# Minibinder mutations against a DUF1492 domain-containing protein

A tyrosine at the end of a helix is the landmark of this site on the target, a DUF1492 domain-containing protein. A largely nonpolar strip runs along the helix toward it, with a loop and several charged side chains nearby. All structures and outcomes here are computed, so experiments might show something different.

Target sequence: MTDYKTVKAWFQQCRDGAAAVKAQKQKIQRIRDAAEKCTQSLNGMPTGGSSGDKVGDAVARLDAEERELKQMEQRLALLKMNATCRAYTGAVDPETVRQGDCIRMFYIESKHQPAIVEALGLCENSEVSKIIRRGCERLALLWDTLE

Starting minibinder, 94 residues: MKDFSEKLEKLKEELESILSNDEKFTPKSNVKIIQPLGKHLKKFIELLTDSDDKEELIKFLEEFLKKIEKKYGPDPDPVLQKVIESLIKIFKSL

The binder meets the target mainly through its second and fourth helices. Binder I34, V79, K82 and V83 surround target Y88, while binder I45, L87, I90 and F91 gather around target M81. Each design is made from, and compared with, the best one so far, called the baseline.

## N30I and Q35L

Binder N30 hydrogen-bonds to the backbone of target G90 and A91, and binder Q35 to target T89 and the E147 backbone. What the pair does, basically, is reduce predicted binding. I30 finds no lasting contact, and L35 only grazes target T89 and L146. Neither nonpolar side chain can form hydrogen bonds, which probably explains the loss.

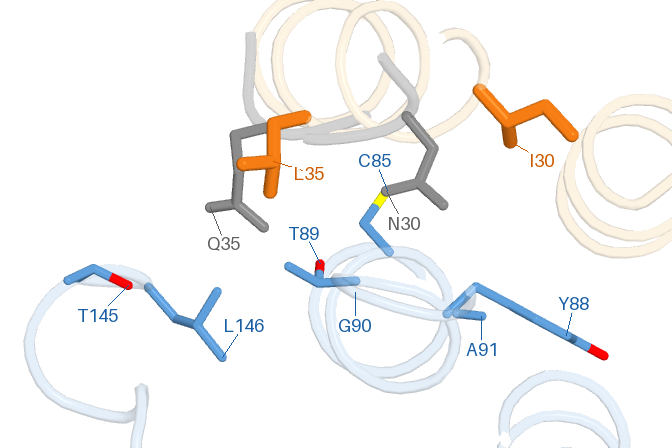
Q35L and N30I near target T89, G90, A91 and L146, with old side chains gray, new ones orange and target residues blue. Throughout, dashed lines are the polar contacts of just the one model drawn; the text follows the consensus of the predictions, so the two can differ.

## I34V, Q35R, K89H and L94Q

Binder I34 rests on target C85 and Y88, Q35 bonds to target T89 and E147, K89 skims target E109, and L94 covers target A77. Think of this set as a downgrade to modelled binding. V34 keeps only target C85, R35 and H89 have no stable partners, and Q94 stays on target A77. Lost tyrosine packing and hydrogen bonds are both plausible causes.

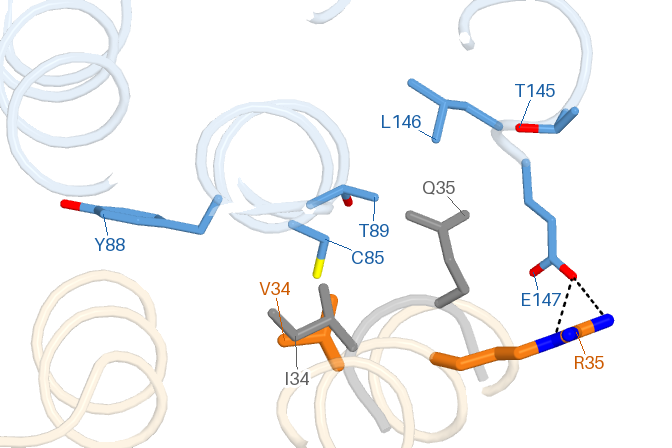
Q35R and I34V beside target C85, Y88, T89 and E147.

## V79F and F91V

On the fourth helix, binder V79 lies against target Y88 and F91 against target M81. For this pair, predicted binding is lower. Both partners remain and F79 adds target V97, but binder Q35 loses its bond to target E147 and binder I45 leaves target A77. The altered bulk may shift how the binder sits.

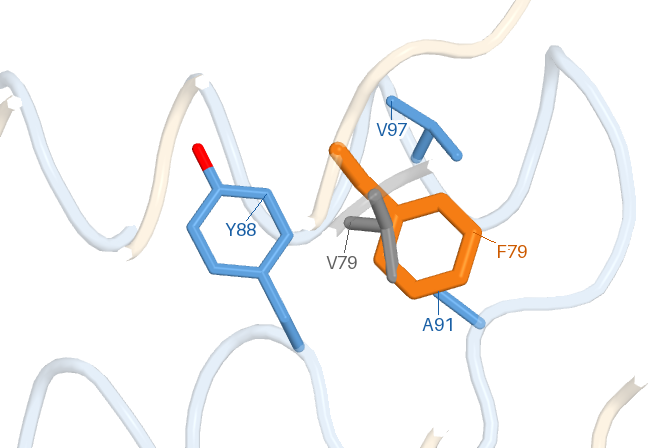
V79F with target Y88, A91 and V97.

## N30H and K42G

On the second helix, binder N30 bonds to the target backbone at G90 and A91, and binder K42 leans on target L78 and N82. Applied to this binder, the pair is predicted to be beneficial, and it becomes the baseline. H30 merely brushes target A91 and V92, as G42 does target L78 and M81. These sparser contacts do not explain the gain.

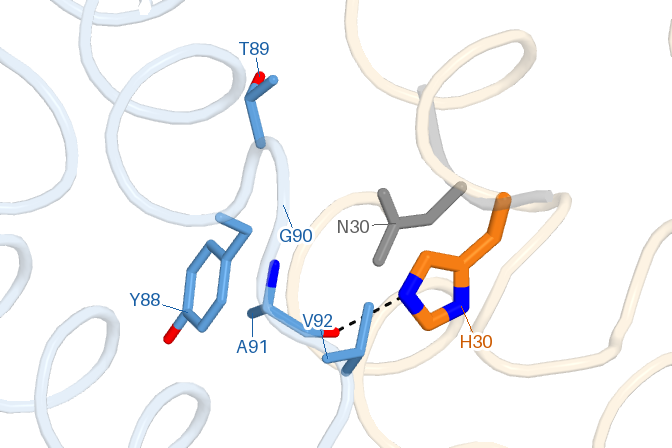
N30H alongside target residues Y88 to V92.

## H30I, K82D, K89R and I90E

Binder H30 and K89 touch the target lightly. Binder K82 lies across target Y88 and V97 and forms a salt bridge with D101, while binder I90 covers target A77, K80 and M81. Basically, these mutations cut predicted binding sharply. I30 and R89 lack stable contacts, D82 only grazes target R104, and E90 pairs with target K80. That new salt bridge apparently cannot repay the lost bridge and packing.

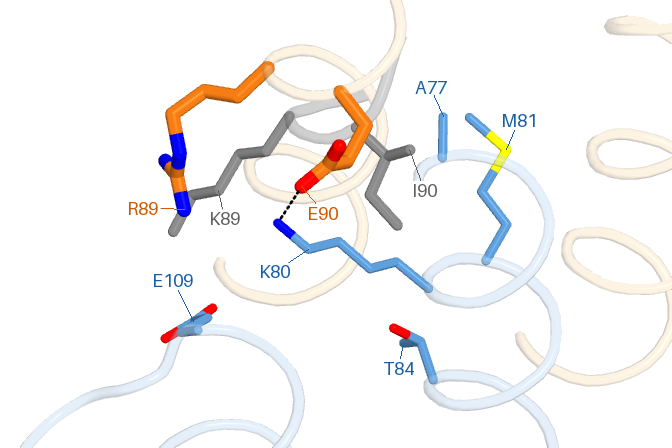
I90E and K89R near target A77, K80, M81 and E109.

## G38S and L57Y

Binder G38 just reaches target M81 and C85, and L57, on the third helix, is off the interface. Think of the pair as an expected downgrade to binding. S38 settles on target C85 and Y57 stays out of contact. Binder L41 gains target M81, but Q35 loses target L146 and L87 loses target T84. Even a small side chain at position 38 may nudge the helices out of place.

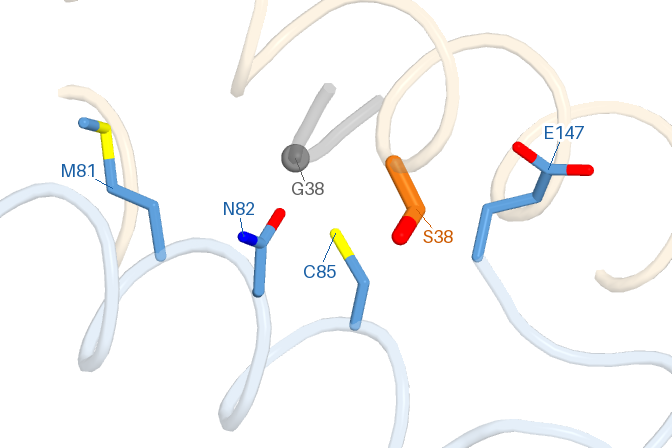
G38S facing target M81, N82 and C85.

## T49E and L57Y

Neither binder T49, in a loop, nor L57 has a regular partner on the target. For these mutations, computed binding is lower. E49 and Y57 have no partners either, so the contacts offer no explanation.

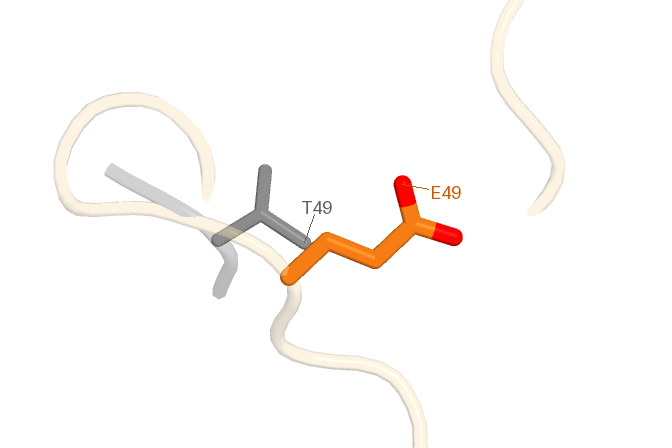
T49E, with no target residue close enough to draw.

## K82A and I90V

Binder K82 spans target Y88 and V97 and pairs with D101, and binder I90 sits on target A77, K80 and M81. Shortening both is predicted to be highly detrimental to binding. V90 keeps the same neighbors, whereas A82 retains only target Y88. Losing the lysine's charge and reach is the likelier cause, although the smaller valine may contribute.

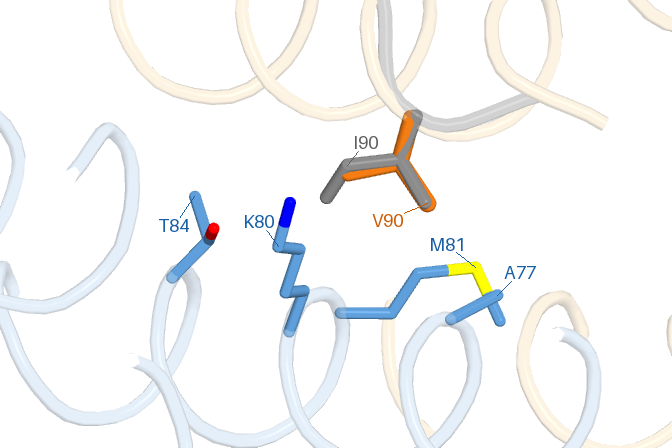
I90V against target A77, K80, M81 and T84.

## V83A and I90K

Binder V83 touches target Y88, and I90 rests on target A77, K80 and M81. What these mutations do is greatly weaken predicted binding. The binder can no longer be placed reliably, so its new contacts are unknown. Repulsion between the new lysine and target K80 is one possibility, and reduced packing at the tyrosine another.

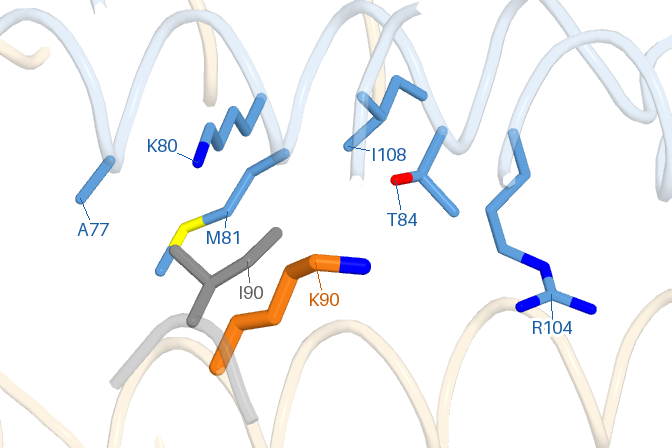
I90K with target A77, K80, M81 and R104.

## H30F and S86K

Binder H30 skims target A91 and V92, and S86 skims target T84 and R104. Think of this pair as a major downgrade to predicted binding. No trustworthy arrangement of the complex emerges. Phenylalanine offers the target loop no hydrogen bond, and a long positive side chain may fit poorly beside target R104, but either explanation is tentative.

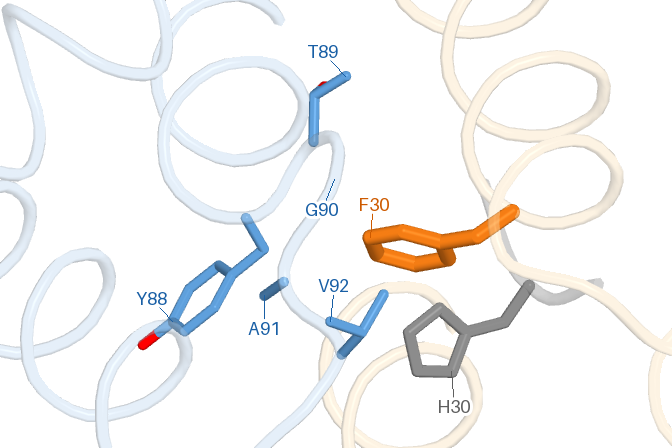
H30F near target G90, A91 and V92.

## V83N and L94F

Binder V83 contacts target Y88, and the terminal L94 lies on target E73 and A77. For this design, expected binding is much lower. Its position on the target is too uncertain to read contacts from. A polar asparagine may be costly to bury against the tyrosine ring, though the bulkier terminus could also matter.

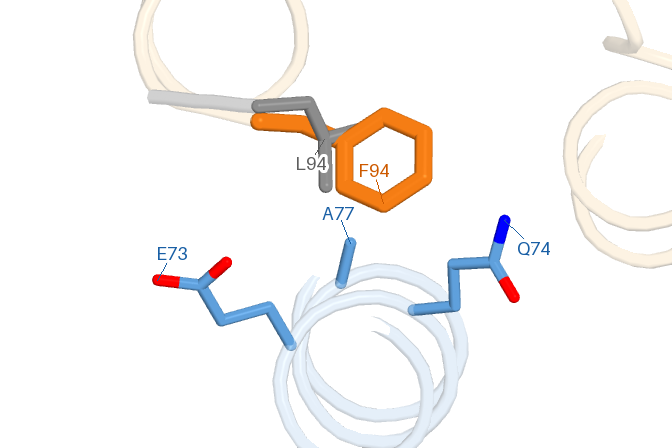
L94F beside target E73, Q74 and A77.

## L41I, I45Q, V79L and F91L

Binder L41 grazes target M81, and I45 covers target Q74, A77, L78 and M81. Binder V79 meets target Y88, and F91 meets target M81. Together, these mutations are predicted to benefit binding, and all enter the baseline.

I41 now presses on target M81 and N82, and binder L37 gains target C85. L79 and L91 keep their partners, while Q45 only skims target L78. Binder P27 and K82 lose target V92 and V97, respectively. A closer fit along the middle of the second helix may outweigh these losses, but no single mutation can be credited.

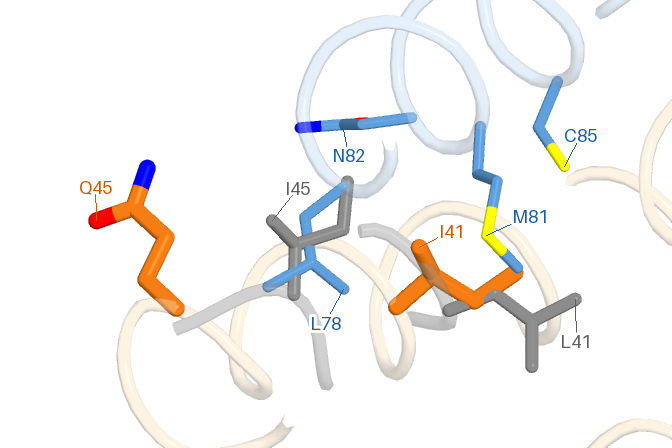
I45Q and L41I near target L78, M81, N82 and C85, with the old binder laid onto the new pose.

## M1S and V83A

Binder M1 has no lasting target contact, while V83 sits against target Y88. In essence, the pair sharply reduces modelled binding. S1 remains free, and A83 hardly reaches target T84 and Y88. Binder L79 gains target A91, and Q35 loses its packing against target T89. In this baseline, alanine probably leaves the tyrosine too loosely held.

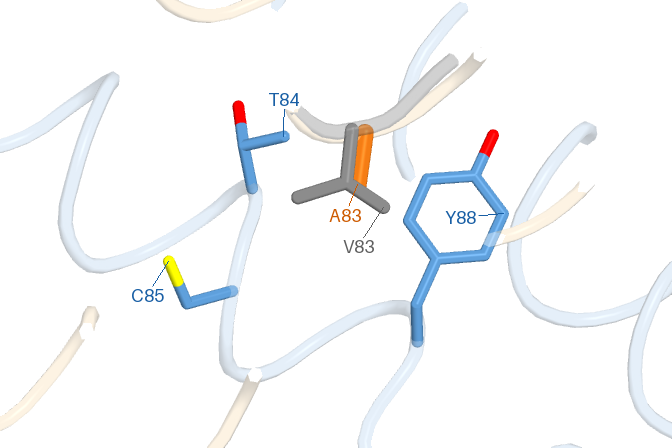
V83A facing target T84, C85 and Y88.

## F44L and S93E

Binder F44 brushes target L78, and S93 has no stable partner. Think of these mutations as a predicted downgrade to binding. Neither new side chain engages the target. Binder Q45 gains target L78, but H30 loses a hydrogen bond that it makes in the baseline to the target A91 backbone, suggesting an indirect effect.

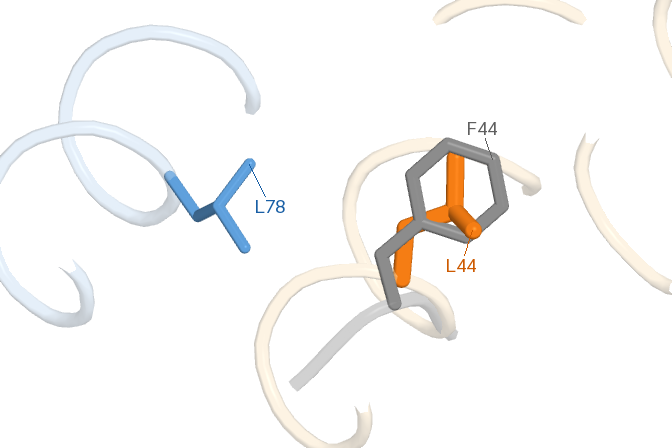
F44L near target L78.

## I41E and L87M

Binder I41 rests on target M81 and N82, and L87 on target M81, T84 and C85. For this pair, computed binding is far lower. E41 only grazes target L78 and N82, and M87 only grazes target M81 and C85. Binder H30 and Q35 also lose contacts. A charge and a more flexible side chain probably loosen the nonpolar center of the interface.

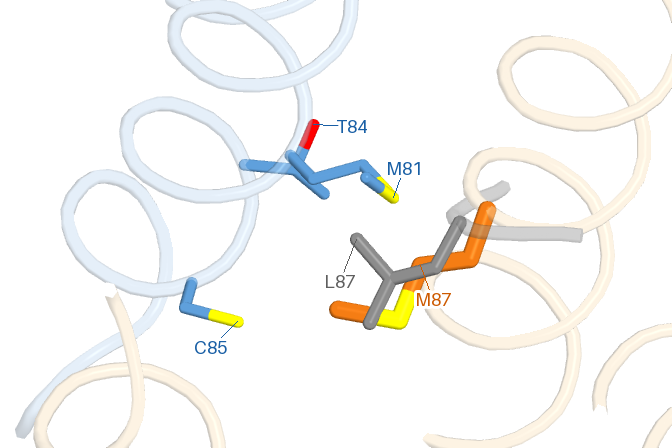
L87M opposite target M81, T84 and C85.

## I41H, G42N, L48E and L94I

Binder I41 contacts target M81 and N82, G42 skims target N82, L48 covers target L78, and L94 lies along target E73, Q74 and A77. Applied to the baseline, this set is predicted to be detrimental to binding. H41 keeps target M81, N42 hydrogen-bonds to target N82, E48 loses contact, and I94 keeps target E73 and A77. Binder H30 and L37 lose their hold on target A91 and C85, so the losses seem to outweigh the new bond.

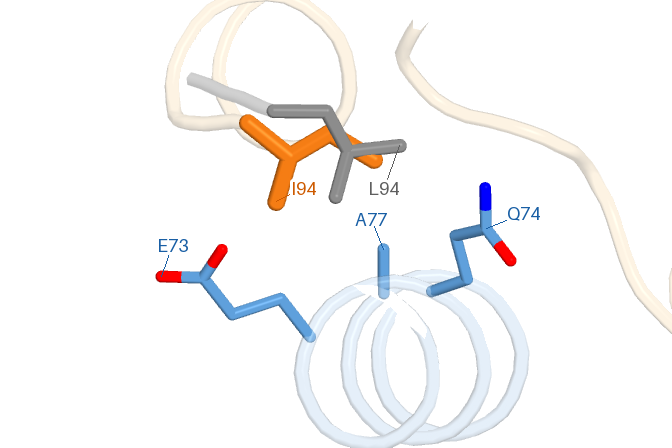
L94I with target E73, Q74 and A77.

## L79G and V83A

Binder L79 and V83 both lie against target Y88. What shrinking them does, basically, is boost predicted binding, making this the baseline. G79 lightly touches target Y88, A91 and V97, and A83 sits against the tyrosine. Binder H30 trades its bond to target A91 for bonds to the Y88 and G90 backbone and gains target V92, while binder Q35 loses some packing.

V83A fares badly in the earlier designs that have valine or leucine at position 79. Removing that side chain may let the binder settle so that alanine reaches the ring, although L79G is not tested alone.

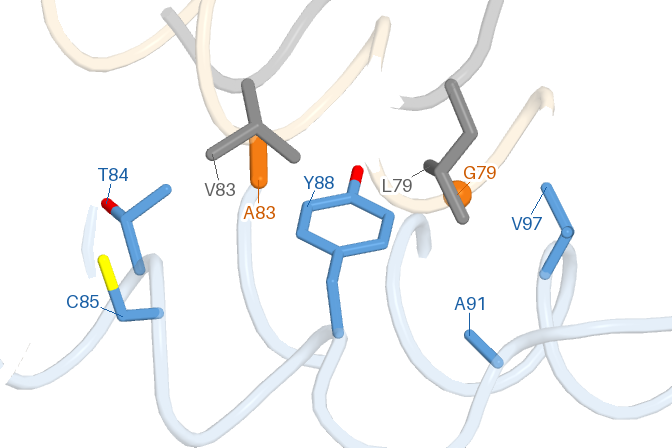
L79G and V83A around target Y88, with T84, A91 and V97 nearby.

## Q45L and P78E

Binder Q45 just reaches target L78, and P78 just reaches target V97. Think of the pair as a large downgrade to expected binding. L45 covers target A77, L78 and M81, and its backbone bonds to target Q74, while E78 grazes target A91 and V97. However, binder H30 loses its bond to target Y88, and binder L48 and K82 lose packing against target L78 and D101. Replacing a rigid proline with an acid, or crowding binder L48 with another leucine, may disturb the wider fit.

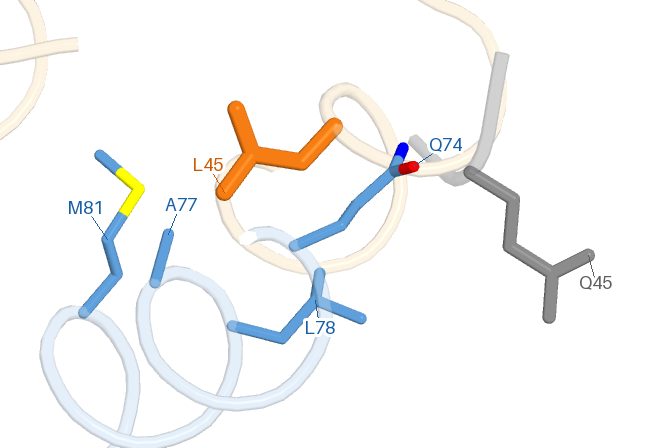
Q45L near target Q74, A77, L78 and M81, with the old binder laid onto the new pose.

## The resulting design

The best design overall comes from the L79G and V83A step. Relative to the start it carries N30H, L41I, K42G, I45Q, V79G, V83A and F91L. Its predicted binding is far better, and its interface is modelled with confidence.

Final sequence: MKDFSEKLEKLKEELESILSNDEKFTPKSHVKIIQPLGKHIGKFQELLTDSDDKEELIKFLEEFLKKIEKKYGPDPDPGLQKAIESLIKILKSL

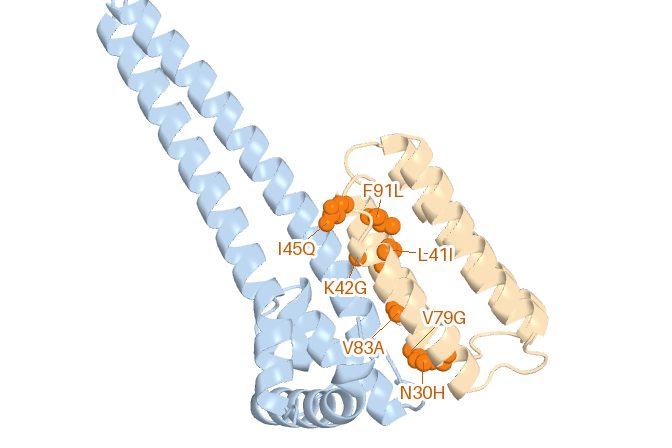
The whole final complex, with the target pale blue, the binder pale orange and side chains that differ from the start as orange spheres.

## What this target wants from a binder

The predictions favor nonpolar cover for the target helix from A77 to Y88. Binder I41, L87, I90 and L91 surround target M81, binder I34 and L37 cover target C85, and binder L48 and L94 cover target L78 and A77. Target Y88 is held by binder I34, K82 and A83, with alanine favored only in the company of G79. Binder positions 38 and 42 also fare best as glycine.

Around that core, the predictions favor polar partners. Binder H30 bonds to the target backbone at Y88 and G90, and binder Q35 to target T145. Lysines meet the acids: binder K82 pairs with target D101, K89 with target E109, and K39 and K43 with target E147.

Because the mutations come in groups, rules for single positions remain inferences. On the binder, the predictions argue against charges at 41, 48 and 90, nonpolar replacements at 30 and 35, removing the lysine at 82, and adding local contacts at the expense of the overall fit.